The target is a secondary thiamine-phosphate synthase enzyme from Oscillospiraceae, possibly just one domain of it.

Target sequence: MYQTIQLTTGPMQALDITEKVRACVRESGVQNGICVLFVPHTTAAISLGKKDAEGKVGEDFQGELDRVIPLRANTIHVETPFDAAGHIKSSIVGVDITPPICDGELVLGDDQAVYFYEFDGPRPRKVLVKCYGK

Starting design, a 94-residue minibinder: SKSFSIEEREFILTLENGSKVLVVVSRVGDLFATKIYLIKNDKYLFPVLDLIGEVEDGKVVIKEAIQQNFSIDKKMKEEIEKRVLSLLNELIKQ

Here is the predicted structure of the unmutated complex.
Amino acid sequence: MYQTIQLTTGPMQALDITEKVRACVRESGVQNGICVLFVPHTTAAISLGKKDAEGKVGEDFQGELDRVIPLRANTIHVETPFDAAGHIKSSIVGVDITPPICDGELVLGDDQAVYFYEFDGPRPRKVLVKCYGK
Amino acid sequence: SKSFSIEEREFILTLENGSKVLVVVSRVGDLFATKIYLIKNDKYLFPVLDLIGEVEDGKVVIKEAIQQNFSIDKKMKEEIEKRVLSLLNELIKQ
Repeated sequence: MYQTIQLTTGPMQALDITEKVRACVRESGVQNGICVLFVPHTTAAISLGKKDAEGKVGEDFQGELDRVIPLRANTIHVETPFDAAGHIKSSIVGVDITPPICDGELVLGDDQAVYFYEFDGPRPRKVLVKCYGK
Repeated sequence: SKSFSIEEREFILTLENGSKVLVVVSRVGDLFATKIYLIKNDKYLFPVLDLIGEVEDGKVVIKEAIQQNFSIDKKMKEEIEKRVLSLLNELIKQ
């Protein structure tokens, strides 16, 4: 059974969705197992990243990705649409993560957070959540 | 937490077409979360497939296969699934 996290994103946004995921895990009733988080989008991604009191780590990551895969540099000459950089970024970062559940809680490292990355936007986006275990 | 919740193993498989994949197996009790990355140019990792498995009646059953946005062809996907499943079944015999 899926749960769905609904998001409204800005352009090139990085969102810490950790507390939304924790709520889904608690609601699932799964005590020990895994939480599968899936981003069903071709220009967005999800990862575990460093927690940040000021919310700047996600912006730094987006900036570094843009230095490596620029939004419009030379991508027009490839056979991809105008959002080609977003598709590439999504393919590199990935669209699922599978953190553990222990004693009814999502397990992350002390400095870890769950980040949703928007590589296009603004867009309505979703994250599918499926918890496995007992 | 339990020791099984943190167990992680890595394997490299060479596919029939010569491509190499990194297989990262995480086990939590009877559940396996297995991430598969295509290795390009001997250094770049592209996530291609995630497999969720569960031990049922002494063997691993794949509960979910999540294809990533980096496309792999059907034959490659089927080979990866078959070889990873075999690997997981060997791991539970230990």

The target's site spans strand residues (Ile34, Val36, Phe38, Lys130, Tyr132), a helical stretch (Ser90 to Val93) and loops bearing Asn32, His41, Asp96, Thr98 and Pro100. All structures here are computed, and every binding outcome is inferred from them rather than measured.

Each candidate is compared with the baseline, the best design so far. Replacements are always in the binder, and three-letter names denote target residues unless marked otherwise.

## Candidate 1

What follows from changing serine 26 to threonine and glutamine 68 to glycine? The serine has no steady target contact; the glutamine hydrogen-bonds to Asp96 and the Val95 backbone.

Prediction: The pair is expected to help and becomes the baseline. Threonine makes no steady contact and glycine only grazes Val95, but binder Asn69 trades its Thr42 contact for packing and a backbone hydrogen bond with Ser91. Glycine may let the loop settle differently, though neither replacement is tested alone.

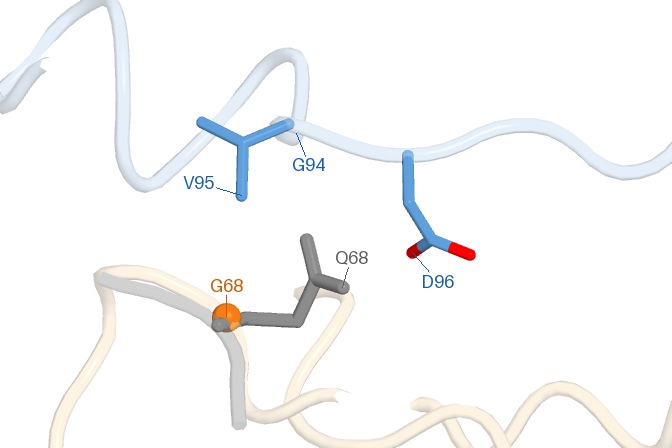
Glutamine 68 to glycine near Val95 and Asp96, with the old side chain gray, the new orange and target residues blue. In every panel, a dashed line is a polar contact in that particular model; the text goes by what most predictions agree on, which may be fewer bonds.

## Candidate 2

How do isoleucine 6 to valine, alanine 33 to methionine and lysine 35 to glutamine fare? Isoleucine touches Pro100, alanine touches Thr98, and lysine forms a salt bridge and hydrogen bond with Asp96.

Prediction: The predicted effect is strongly negative, with no reliable binding pose. Losing the charge pair or crowding Thr98 could be responsible.

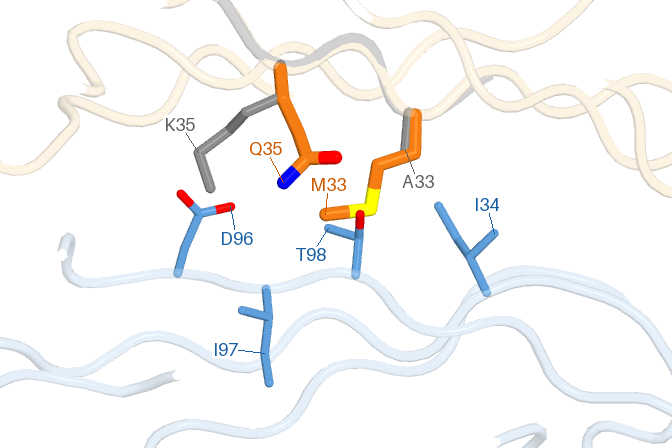
Alanine 33 to methionine and lysine 35 to glutamine, overlaid on the earlier pose near Asp96 and Thr98.

## Candidate 3

What about proline 47 to tyrosine, glutamate 64 to lysine and isoleucine 66 to threonine? Proline rests on Ile92, glutamate hydrogen-bonds to Tyr2 and Tyr132, and isoleucine lies against Phe38 and Asp96.

Prediction: These are expected to hurt badly, and the binder cannot be placed with confidence. Added bulk, a positive charge near Lys130 and reduced hydrophobic packing are all plausible causes.

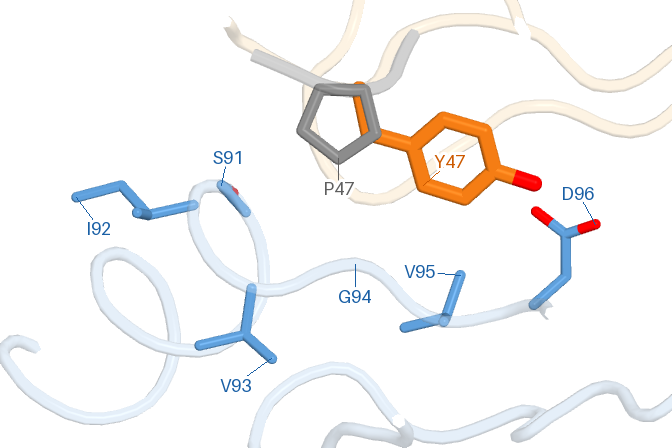
Proline 47 to tyrosine, overlaid on the earlier pose near Ser91 and Ile92.

## Candidate 4

Phenylalanine 4 sits in a loop against Asn32. What does changing phenylalanine 4 to valine do?

Prediction: The predicted effect is positive, and this is the new baseline. Valine keeps the Asn32 contact, while binder Ala33 gains Ile34 and binder Asn69 gains Val95. The smaller side chain may let the binder seat more closely.

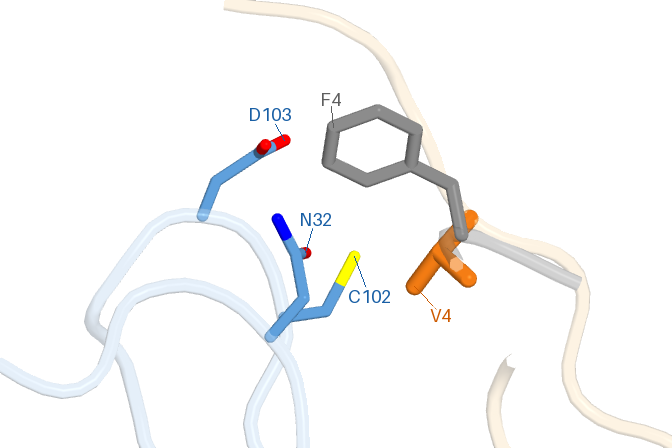
Phenylalanine 4 to valine beside Asn32, Cys102 and Asp103.

## Candidate 5

Does valine 48 to isoleucine matter, at a strand position with no steady target contact?

Prediction: Little change is expected, so the baseline stays. Isoleucine also makes no lasting contact, and both residues suit a strand.

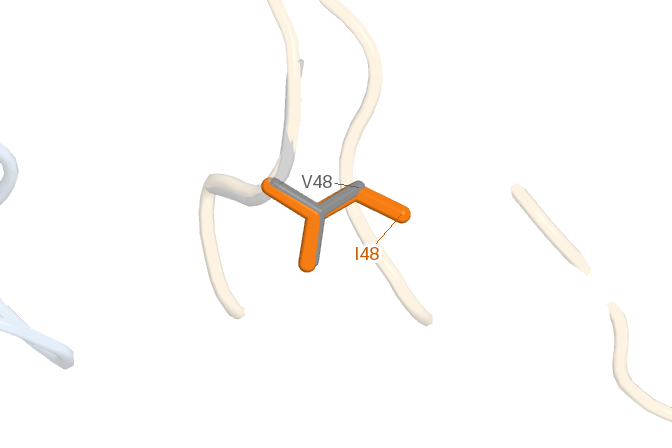
Valine 48 to isoleucine, with no target residue close enough to draw.

## Candidate 6

Aspartate 50 lies against Asp96, bringing two negative charges together. What comes of aspartate 50 to glutamine?

Prediction: This is expected to hurt greatly, leaving the pose uncertain. Although glutamine removes the like charge, it may be too long for the space.

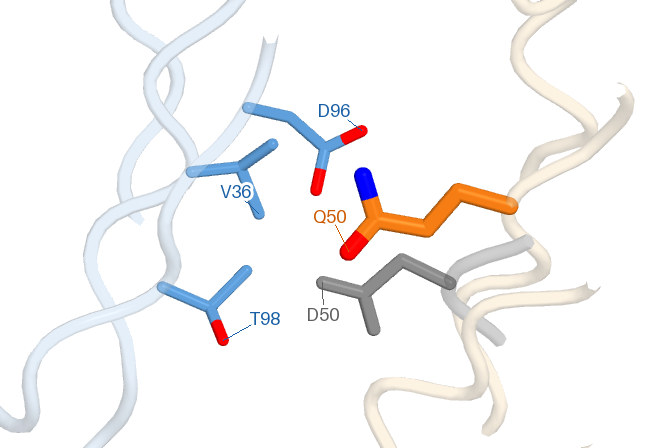
Aspartate 50 to glutamine near Val36, Asp96 and Thr98.

## Candidate 7

How do isoleucine 52 to methionine and asparagine 69 to tyrosine fare? Isoleucine contacts Val36 and Tyr132; asparagine hydrogen-bonds to His41, Ser90 and Ser91 and touches Val95.

Prediction: A large negative effect is predicted, and no dependable pose emerges. Tyrosine probably cannot reproduce the compact amide's bonds, and flexible methionine may pack less well.

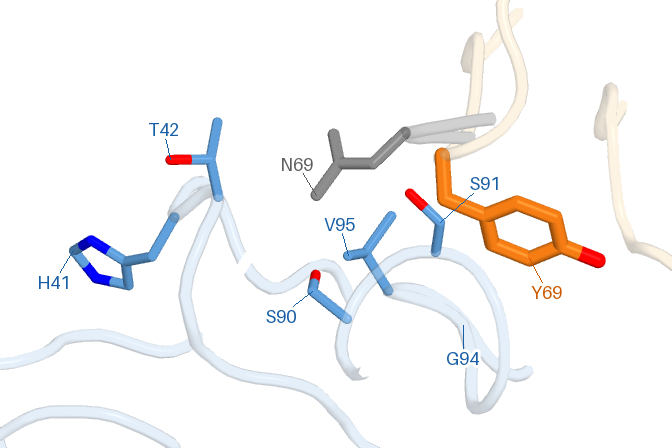
Asparagine 69 to tyrosine near His41, Ser90 and Ser91.

## Candidate 8

What does aspartate 50 to alanine do at the like-charge contact with Asp96?

Prediction: It is expected to hurt severely. Alanine scarcely reaches Asp96, and a new salt bridge from binder Glu64 to Lys130 does not compensate. With the glutamine result, this suggests that fit matters more here than removing charge.

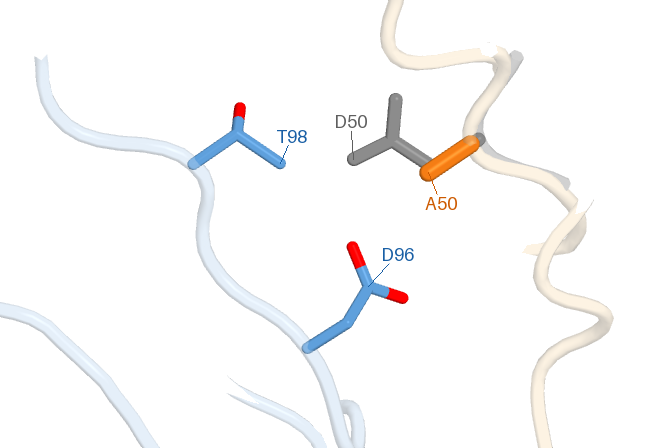
Aspartate 50 to alanine beside Asp96 and Thr98.

## Candidate 9

What follows from serine 3 to arginine, isoleucine 52 to tyrosine and asparagine 69 to threonine? Serine has no steady contact, isoleucine meets Val36 and Tyr132, and asparagine bonds to His41, Ser90 and Ser91.

Prediction: The predicted effect is sharply negative, without a trustworthy pose. Threonine may miss asparagine's partners, or tyrosine may fit poorly against the target's strands.

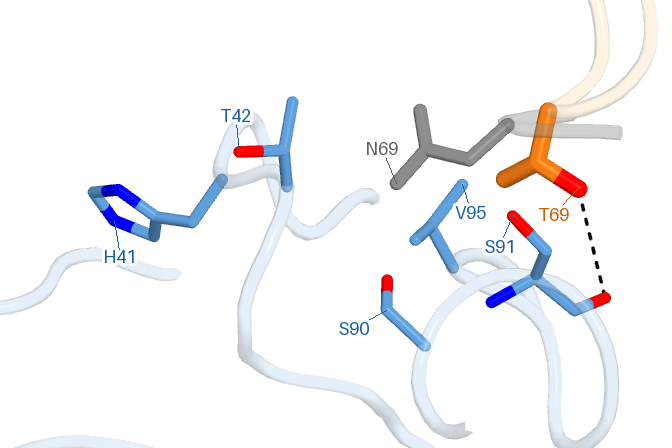
Asparagine 69 to threonine near His41, Ser90 and Ser91.

## Candidate 10

Lysine 2 brushes Asp103, and isoleucine 52 rests on Val36 and Tyr132. What about lysine 2 to tyrosine with isoleucine 52 to leucine?

Prediction: Together they are expected to hurt substantially. Tyrosine reaches Cys102 and Val107, and leucine swaps Val36 for Ile34. Despite gains at binder Ser3 and Glu64, binder Ala33 loses Thr98 and binder Val28 loses Pro100. Either replacement may shift the binder's seating.

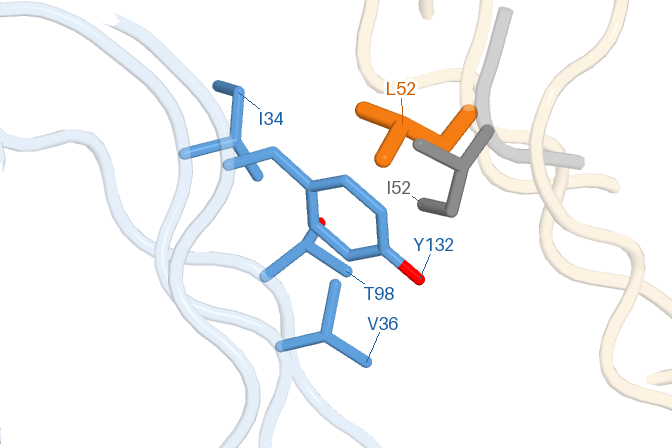
Isoleucine 52 to leucine among Ile34, Val36 and Tyr132.

## Candidate 11

How do leucine 31 to valine, phenylalanine 46 to isoleucine and glutamine 67 to leucine fare? Leucine covers Gly33, Ile34 and Tyr132, phenylalanine touches Ile92, and glutamine grazes Val95.

Prediction: The trio is expected to help and is carried forward. Valine keeps the same partners, isoleucine skims Ser91, and the new leucine skims Phe38 and Val95. Binder Val28 and Phe70 lose some packing, so the contacts do not explain the gain.

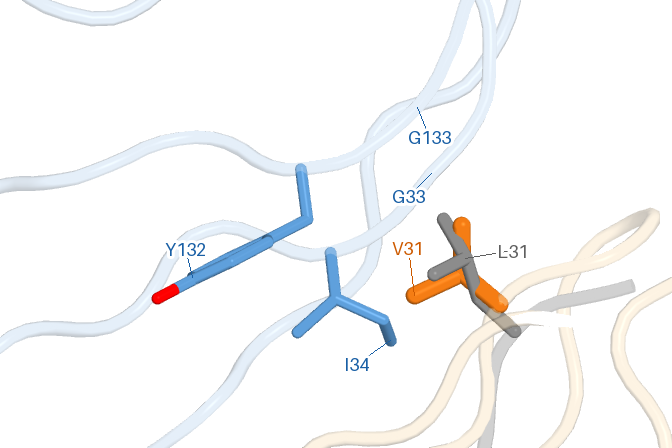
Leucine 31 to valine beside Gly33, Ile34 and Tyr132.

## Candidate 12

Isoleucine 6 now contacts Pro100, Cys102 and Val107, while glycine 68 brushes Val95. What comes of isoleucine 6 to threonine with glycine 68 to serine?

Prediction: The predicted effect is heavily negative. Threonine keeps only Pro100, and serine adds no contact. Binder Lys63 gains Tyr132, but binder Lys35 loses its bonds to Asp96 and binder Ala33 loses Thr98. A polar group on a hydrophobic patch, or a stiffer loop, may unseat the binder.

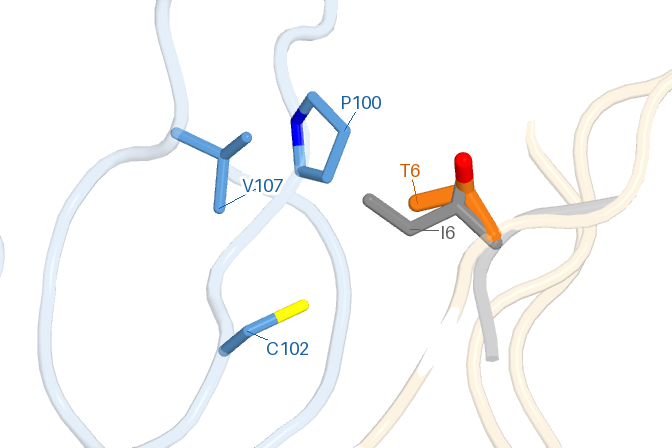
Isoleucine 6 to threonine near Pro100, Cys102 and Val107.

## Candidate 13

What does isoleucine 52 to tryptophan do at the contact with Val36 and Tyr132?

Prediction: It is expected to hurt considerably. Tryptophan adds Ile34 and Lys130, and binder Pro47 and Glu54 gain contacts, yet binder Ala33 loses Thr98 and binder Glu64 loses its Tyr132 hydrogen bond. Every candidate altering position 52 fares poorly, suggesting that isoleucine's compact, beta-branched shape matters, though only tryptophan is tested alone.

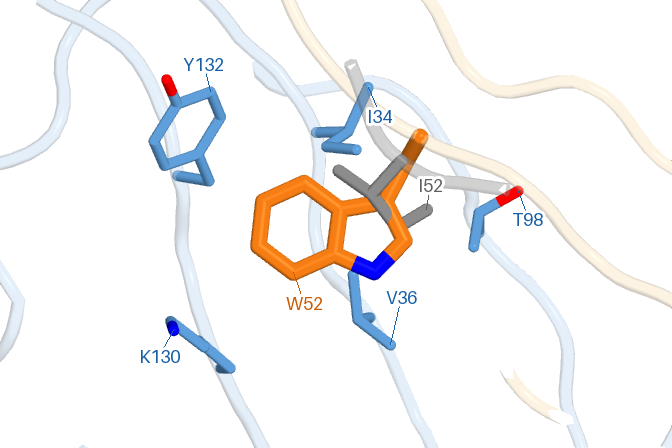
Isoleucine 52 to tryptophan among Ile34, Val36, Lys130 and Tyr132.

## Candidate 14

Glutamate 64 hydrogen-bonds to Tyr2 and Tyr132, and phenylalanine 70 grazes Ser91. What about glutamate 64 to leucine with phenylalanine 70 to tyrosine?

Prediction: The predicted effect is roughly neutral, and neither is kept. Leucine lies against Tyr132, perhaps offsetting the lost hydrogen bonds, while tyrosine remains peripheral.

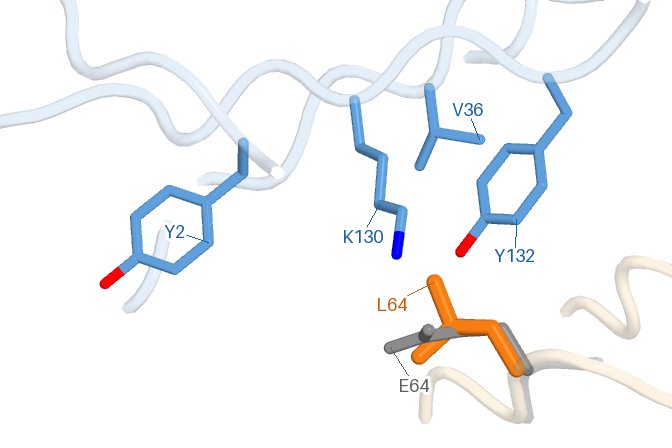
Glutamate 64 to leucine near Tyr2, Lys130 and Tyr132.

## Candidate 15

How do aspartate 50 to asparagine and phenylalanine 70 to histidine fare? Aspartate presses against Asp96, and phenylalanine skims Ser91.

Prediction: No real change is expected, and the baseline holds. Asparagine hydrogen-bonds to Asp96 and Thr98, histidine still just reaches Ser91, and binder Lys63 gains Tyr132. Unlike glutamine or alanine, asparagine preserves aspartate's size and shape, which probably explains the tolerance.

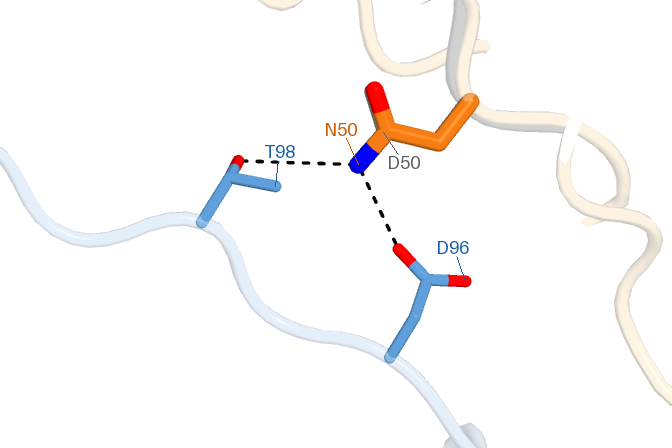
Aspartate 50 to asparagine beside Asp96 and Thr98.

## Candidate 16

What follows from isoleucine 6 to leucine and aspartate 50 to phenylalanine? Isoleucine meets Pro100, Cys102 and Val107; aspartate meets Asp96.

Prediction: The pair is expected to hurt markedly, and the binder has no convincing placement. A large nonpolar ring probably suits the space beside Asp96 poorly, although leucine may contribute.

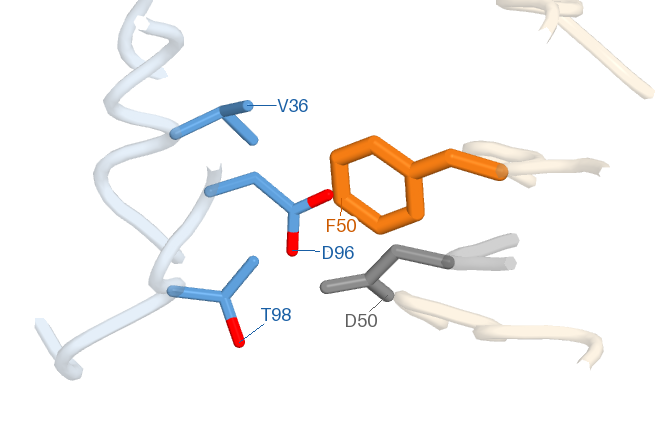
Aspartate 50 to phenylalanine near Val36, Asp96 and Thr98.

## Candidate 17

What comes of valine 31 to leucine, glutamate 64 to leucine and phenylalanine 70 to tyrosine? Valine covers Gly33, Ile34 and Tyr132, glutamate bonds to Tyr2 and Tyr132, and phenylalanine brushes Ser91.

Prediction: The predicted effect is negligible, so none is adopted. Position 31 keeps its partners, binder Val28 regains Ile34 and Pro100, and the other two behave as in candidate 14. Position 31 thus seems to accept either residue.

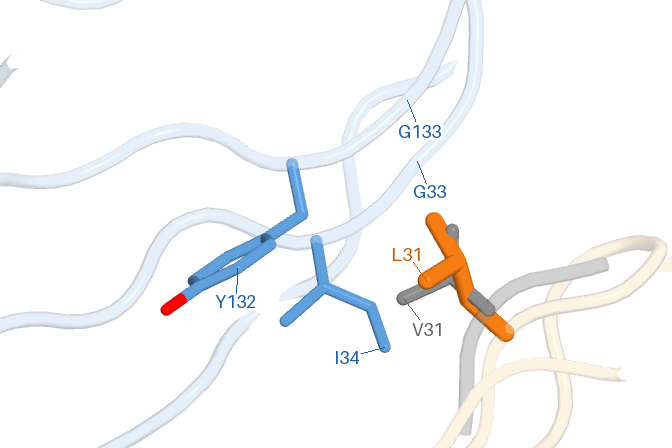
Valine 31 to leucine beside Gly33, Ile34 and Tyr132.

## Candidate 18

Valine 28 rests on Asn32 and Gly33, and glutamate 54 grazes Tyr132 and Gly133. What about valine 28 to leucine with glutamate 54 to glutamine?

Prediction: A strongly negative effect is predicted. Both keep their partners, but binder Ile6 loses Cys102, binder Val31 loses Gly33 and binder Asn69 loses Val95. The longer leucine may prop the surfaces apart, though the lost charge could also matter.

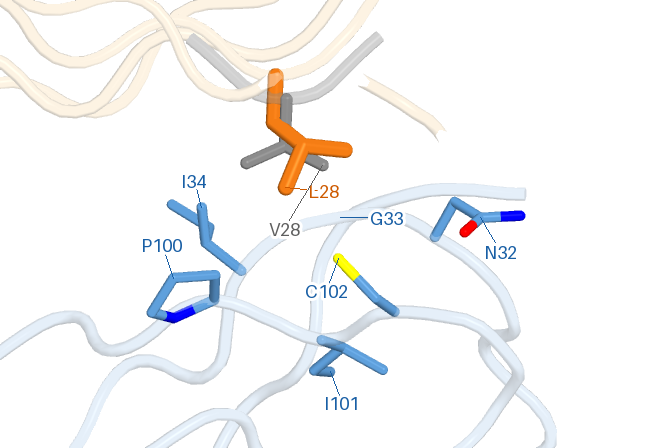
Valine 28 to leucine near Asn32, Gly33 and Pro100.

## The overall best

Candidate 11, which also carries the replacements from candidates 1 and 4, is predicted to bind far better than the start, with a confidently modelled interface.

Its sequence: SKSVSIEEREFILTLENGSKVLVVVTRVGDVFATKIYLIKNDKYLIPVLDLIGEVEDGKVVIKEAILGNFSIDKKMKEEIEKRVLSLLNELIKQ

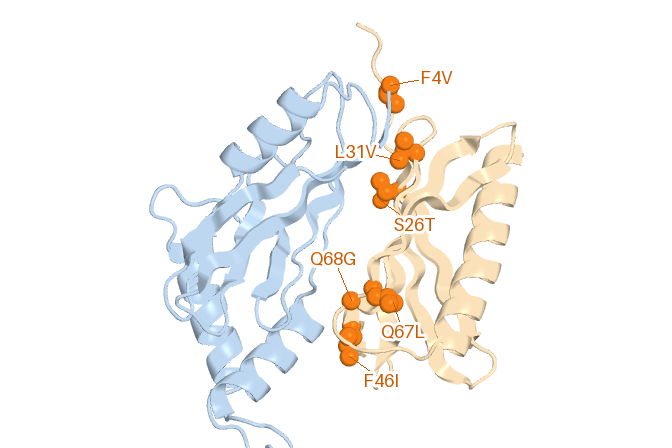
The final complex, with the target pale blue, the binder pale orange and side chains that differ from the start as orange spheres.

## What this target wants

The predictions favor compact hydrophobic side chains on the binder: Val4 against the target's Asn32, Ile6 on Pro100, Cys102 and Val107, Val28 by Gly33, Ala33 on Thr98, Ile52 on Val36 and Tyr132, and Ile66 on Phe38. Position 31 takes valine or leucine.

They also favor keeping the binder's polar contacts: Lys35 paired with the target's Asp96, a short aspartate or asparagine at 50, and Asn69, preceded by glycine, bonding to the target's His41, Ser90 and Ser91. Binder positions 48, 64 and 70 appear to tolerate some change.

The clearest things to avoid are bulk at 52 and lengthening or trimming the side chain at 50. Evidence for keeping 6, 28, 33, 35, 66, 68 and 69 comes only from combined replacements and is less certain. Throughout, preserving the fit appears to count for more than adding contacts.